The target was Microcystin-dependent protein.

Target sequence: MDELLATIKLFAGNFAPRGFMLCQGQILPISQYTALFSLLGTTYGGDGRTTFALPNLSSRAPIGQGQGPGLSRINLGQAGGAEQITLTIPNLPNHTHPVNVSSSDGTTNVPTDKVLASTSVVVERGGDAVPVLSYGSTPNAQLAATALGSTGGNIPVQLRNPFLGLNYIICVQGIFPSRN

Starting binder sequence: DQEEFEKALKELHKIWIEALDNNSEDLMEELRKKFEELQEKYADDPAKKEILEKLFEFMENKFKNQ

All structures described here were predicted, and every statement about binding rests on computed assessments of their interfaces rather than on measurement.

## Trial 1: Ile51→Leu

Ile51→Leu appeared to impair predicted binding to the target. In the baseline, the best design at any given point, Ile51 of the binder's third helix rested against target Phe176. With leucine, no reliable binding arrangement emerged. The two side chains differ only in where they branch, which suggested that shape mattered here as well as hydrophobicity.

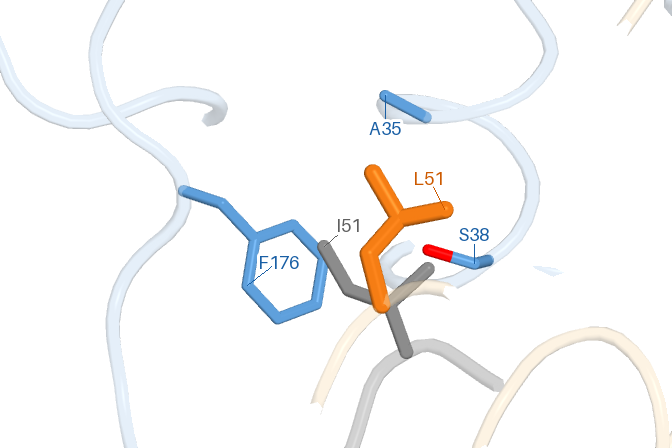
Binder Ile51→Leu near target Ala35, Ser38 and Phe176, with the old side chain in gray, the new one in orange and target residues in blue. The close-ups each come from a single predicted structure, whose polar contacts are dashed; the text counts only contacts that most of the models share.

## Trial 2: Leu9→Met

Computationally, the binder carrying Leu9→Met bound less well than the baseline. Leu9, in the first helix, had lain against target Thr34 and Ala35, whereas the variant could not be placed with confidence. A branched leucine may have covered these small residues better than the longer, more flexible methionine.

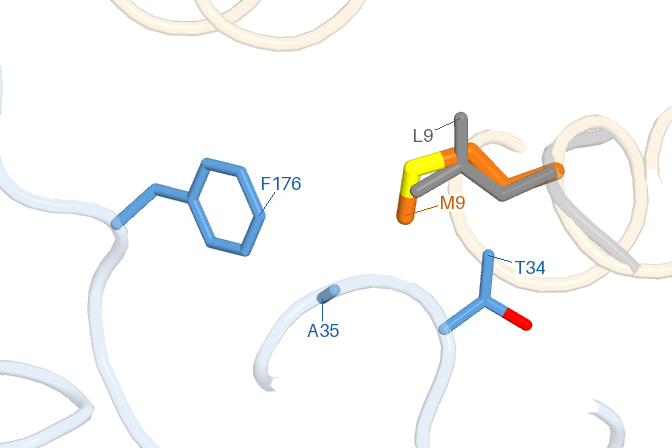
Binder Leu9→Met with target Thr34, Ala35 and Phe176.

## Trial 3: Gln2→Ser

Applied to this binder, Gln2→Ser was predicted to be detrimental to binding. Gln2, near the start of the first helix, had touched target Phe176 and formed a hydrogen bond with the backbone of target Gly174. The serine variant had no dependable pose, so the cause of the decline could not be traced to either contact.

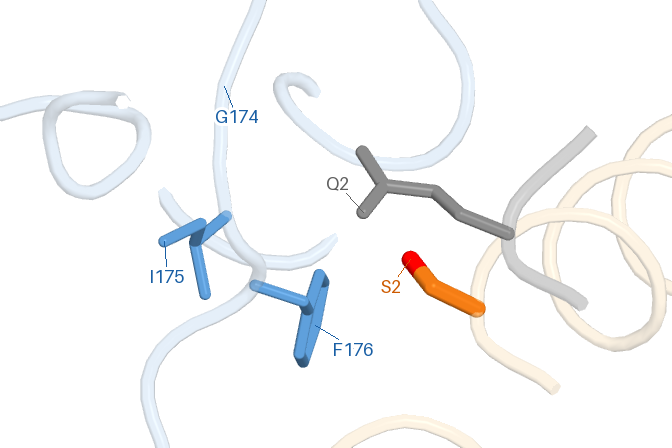
Binder Gln2→Ser beside target Gly174, Ile175 and Phe176.

## Trial 4: Lys62→Ser

Introduced into the baseline, Lys62→Ser weakened modelled binding. Lys62, late in the third helix, had made a hydrogen bond to the backbone of target Asp47. The variant's position on the target was uncertain, but serine was probably too short to reach that loop.

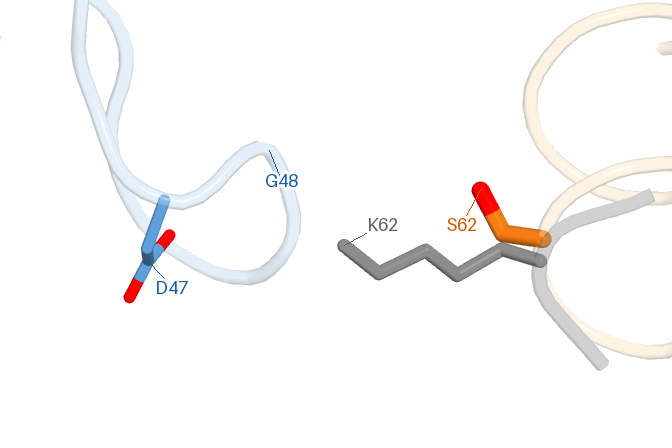
Binder Lys62→Ser with target Asp47 and Gly48.

## Trial 5: Asp21→Glu

Asp21→Glu appeared to impair predicted binding severely. Asp21 of the first helix had formed a salt bridge with target Arg49, and after the swap no credible complex was obtained. Since glutamate keeps the negative charge and adds only one methylene group, the pairing may have depended on the exact reach of aspartate.

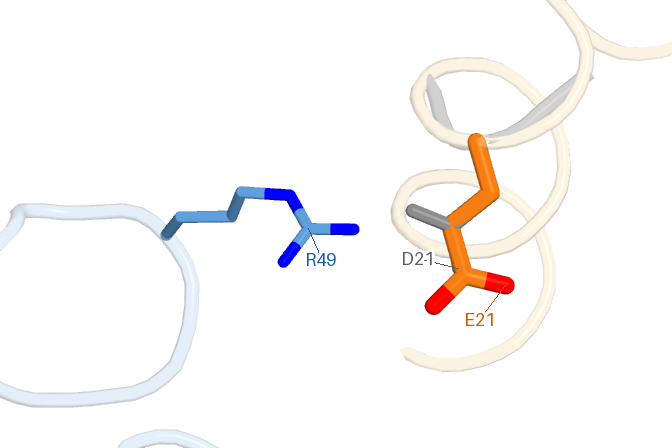
Binder Asp21→Glu and target Arg49, with the variant superimposed on the earlier design's pose.

## Trial 6: Ala47→Leu

Computationally, the binder carrying Ala47→Leu bound comparably to the baseline, and the swap was not kept. Ala47, in the third helix, had sat against target Phe176, whereas leucine met target Pro177, Ser178 and Arg179.

Other contacts shifted too. Binder Gln2 gained contact with target Ile175 and a hydrogen bond to the Phe176 backbone, and binder Glu6 moved from target Phe176 to Ala35. Binder Glu50 and Leu55 lost their packing against target Arg179 and Thr34, respectively. The gains and losses apparently cancelled out.

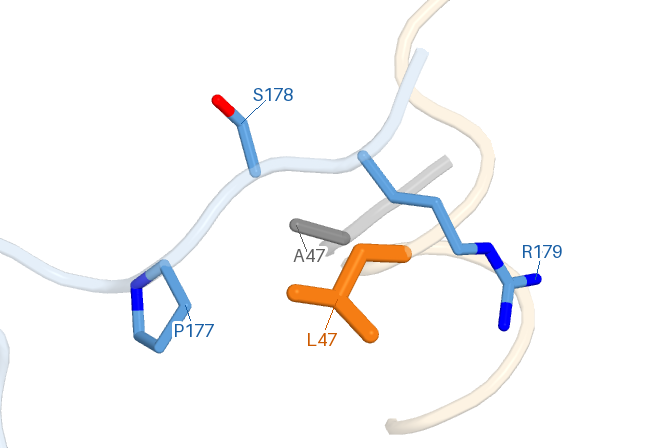
Binder Ala47→Leu with target Pro177, Ser178 and Arg179, the old binder superimposed on the new pose.

## Trial 7: Lys54→Leu

Applied to this binder, Lys54→Leu was predicted to be highly beneficial, and the variant became the baseline. Lys54, midway along the third helix, had only grazed target Ser38. Leucine settled against that residue, and binder Phe58 gained a contact with target Thr42. A compact nonpolar side chain probably suited this partly enclosed site better than a flexible, charged one, which is costly to shield from water.

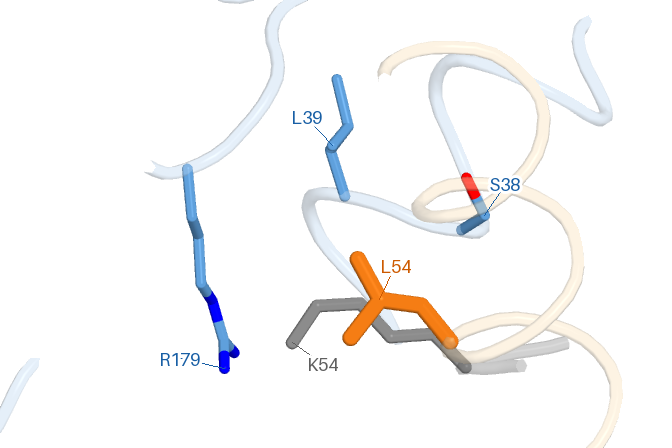
Binder Lys54→Leu near target Ser38, Leu39 and Arg179.

## Trial 8: Phe5→Trp

Swapped into the new baseline, Phe5→Trp reduced predicted binding. Phe5 of the first helix had packed against target Phe176, but tryptophan made no consistent contact with the target. Binder Gln2 and Glu6 also lost touch with Phe176, and Gln2 lost its hydrogen bond to target Gly174.

New contacts, from binder His13 to target Thr50 and from binder Glu50 to target Phe176, did not compensate. The larger ring may have pushed the start of the helix away from the target.

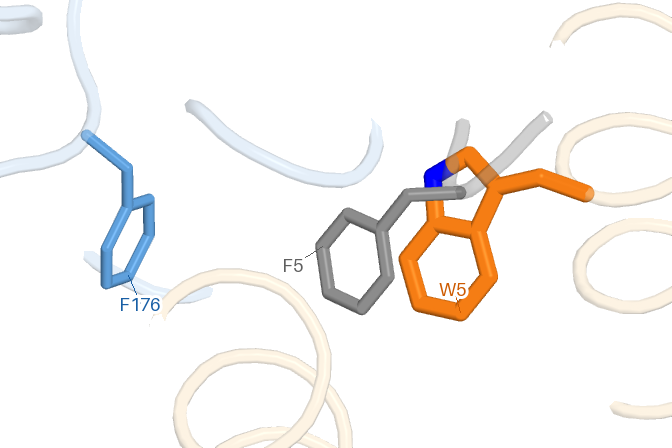
Binder Phe5→Trp beside target Phe176.

## Trial 9: Glu50→Thr

Glu50→Thr appeared to improve predicted binding and was carried forward alongside Leu54. Glu50, in the binder's third helix, had lain against target Arg179 and formed a salt bridge with it. Threonine gave up the charge pair but touched both Ser178 and Arg179 of the target and made a hydrogen bond to the Arg179 backbone. Binder Ile51 also gained contact with target Leu39. The shorter polar side chain seemed to allow a closer fit that outweighed the lost salt bridge.

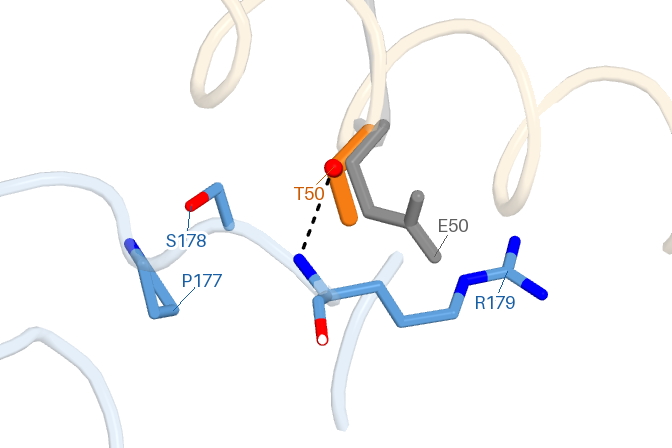
Binder Glu50→Thr with target Pro177, Ser178 and Arg179.

## Trial 10: Ile51→Val

Computationally, the binder carrying Ile51→Val compared unfavorably with the baseline. Ile51 by now touched target Ala35, Leu39 and Phe176. Valine, one carbon smaller, no longer reached Leu39, and binder Glu6 lost its contact with target Phe176. Together with the leucine result, this suggested that the site needed both the length and the branching pattern of isoleucine.

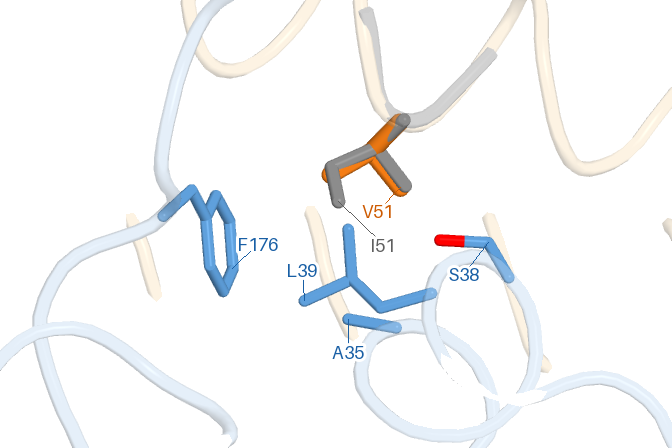
Binder Ile51→Val among target Ala35, Ser38, Leu39 and Phe176.

## Trial 11: Leu54→Phe

Applied to the baseline, Leu54→Phe was predicted to be detrimental. Phenylalanine kept leucine's contacts with target Ser38 and Arg179 and added target Leu39, while binder Lys10 came to touch target Ser31. These added contacts did not explain the decline. One possibility was that the rigid ring fitted the space less comfortably than leucine.

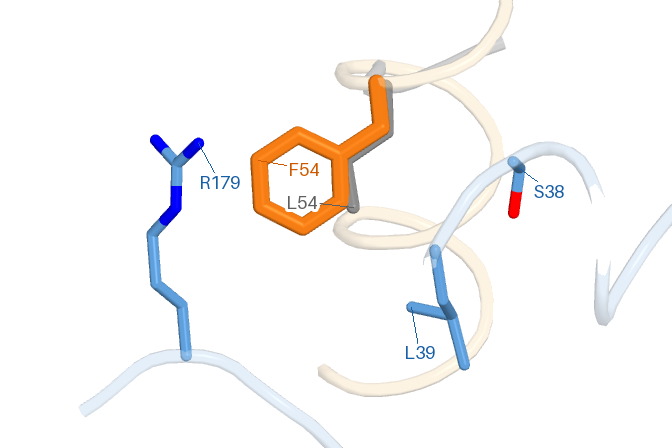
Binder Leu54→Phe near target Ser38, Leu39 and Arg179.

## Trial 12: Ile17→Val

Introduced into the baseline, Ile17→Val left modelled binding essentially unchanged and was not adopted. Ile17 of the first helix had rested on target Arg49, which valine only brushed, while binder Trp16 gained contact with target Gly48. The small loss may have been tolerated because binder Trp16, Leu20 and Asp21 still engaged the arginine.

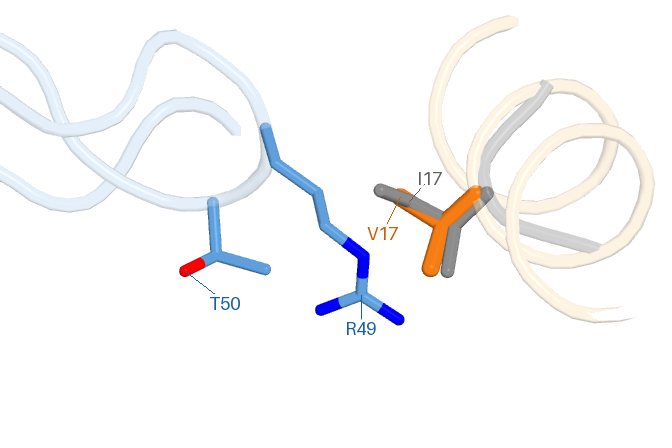
Binder Ile17→Val with target Arg49 and Thr50.

## Trial 13: Phe5→Asn

Phe5→Asn appeared to impair predicted binding greatly. The aromatic ring that had met target Phe176 was replaced by a small polar amide, and no trustworthy pose remained. As tryptophan had also fared poorly, this position seemed to call for a nonpolar side chain of about phenylalanine's size.

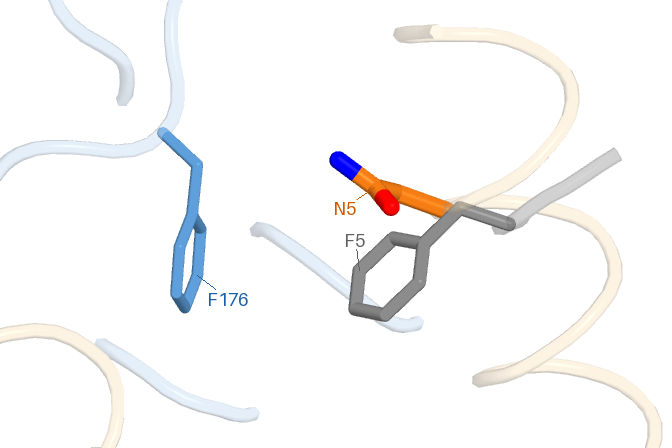
Binder Phe5→Asn beside target Phe176.

## Trial 14: Gln2→Phe

Computationally, the binder carrying Gln2→Phe bound far less well than the baseline. Phenylalanine still touched target Phe176 but could not reproduce glutamine's hydrogen bond to the backbone of target Gly174. Binder Glu6 also lost contact with Phe176. These changes alone hardly accounted for so large a drop, although a second bulky ring near binder Phe5 may have crowded the site.

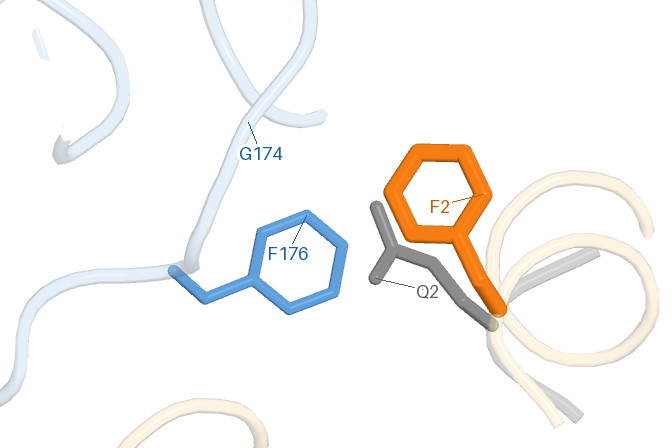
Binder Gln2→Phe with target Gly174 and Phe176.

## Trial 15: Ala47→Leu

Applied to the baseline that now held Thr50 and Leu54, Ala47→Leu was predicted to be strongly detrimental. Alanine had packed against target Phe176, and the leucine variant could not be positioned reliably.

The same swap had been neutral in the starting design, where leucine lay along target residues 177 to 179. Binder Thr50 now occupied part of that stretch, so the two may have competed for space. However, the effects of Thr50 and Leu54 on this swap were not tested separately.

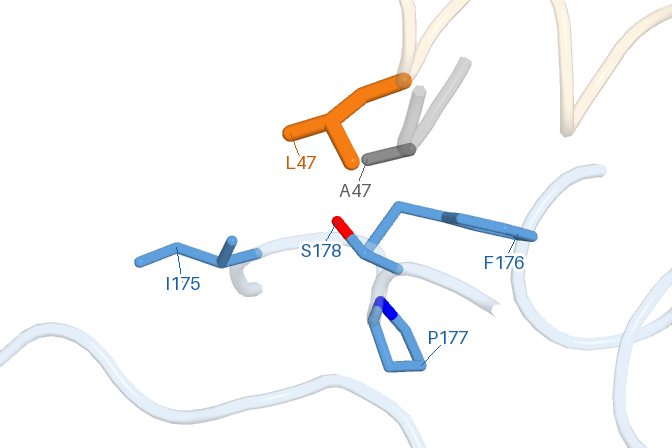
Binder Ala47→Leu near target Ile175, Phe176, Pro177 and Ser178.

## Trial 16: Gln2→Val

Swapped into the baseline, Gln2→Val did not appreciably alter predicted binding, and glutamine was retained. Valine made no hydrogen bond to target Gly174 and only skimmed target Phe176, while binder Leu54 gained contact with target Leu39. The hydrogen bond therefore seemed dispensable, and its loss was unlikely to be the whole reason that serine and phenylalanine had fared worse.

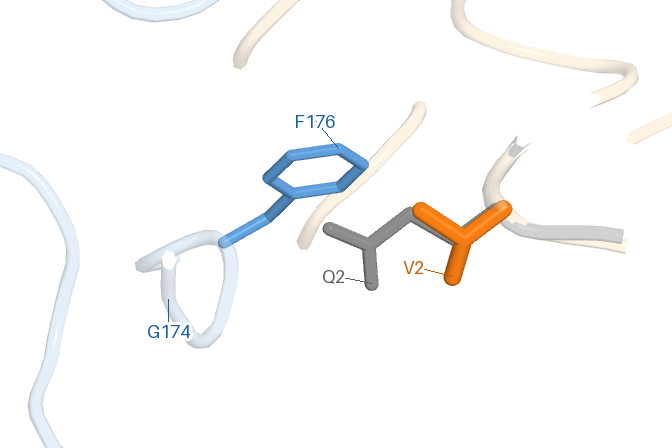
Binder Gln2→Val beside target Gly174 and Phe176.

## Trial 17: Ala47→Gln

Ala47→Gln appeared to impair predicted binding substantially. Glutamine touched target Phe176 as alanine had, and binder Thr50 and Leu54 joined it there, while binder Trp16 gained target Gly48. However, binder Gln2 and Phe5 both lost Phe176, and the hydrogen bond from Gln2 to target Gly174 disappeared. The longer side chain may have shifted Phe176 toward the third helix at the expense of the first.

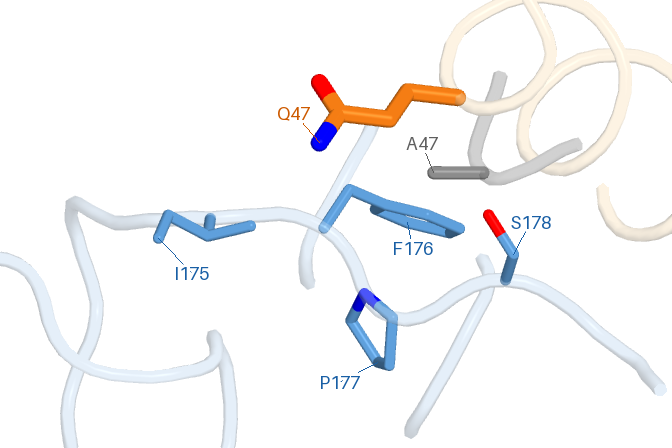
Binder Ala47→Gln near target Ile175, Phe176, Pro177 and Ser178.

## The resulting design

The best design overall carried Glu50→Thr + Lys54→Leu. Its interface was modelled with confidence, and its predicted binding was far better than that of the starting design.

Final binder sequence: DQEEFEKALKELHKIWIEALDNNSEDLMEELRKKFEELQEKYADDPAKKTILELLFEFMENKFKNQ

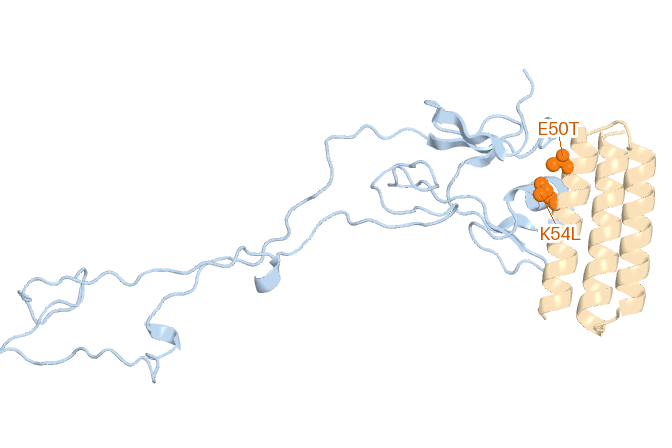
The final complex, with the target in pale blue, the binder in pale orange and the side chains that differ from the start as orange spheres.

The predictions favored a closely fitted cluster around target Phe176, formed by binder Gln2, Phe5, Glu6, Ala47, Lys48 and Ile51. Phenylalanine was preferred at position 5 and isoleucine at 51. Position 47 was best kept small once Thr50 and Leu54 were present, and position 2 accepted glutamine or valine but not serine or phenylalanine.

Along the target helix spanning Thr34 to Leu39, the models favored leucine at binder positions 9 and 54, with binder Leu55 and Phe58 providing further, untested packing. At binder position 50, a short threonine bonding to the target Arg179 backbone was preferred over a glutamate salt bridge. The target loop containing Asp47 and Arg49 was best served by lysine at binder position 62 and aspartate at 21. Binder His13, Trp16 and Leu20 also contacted Arg49, as did position 17, where isoleucine and valine performed alike.

The predictions argued against adding bulk around target Phe176, enlarging binder Leu54, or replacing binder Phe5 with a small polar residue. Even conservative swaps at binder positions 9, 21 and 51 lowered predicted binding, suggesting that this target rewarded side chains of the right length and shape more than additional contacts.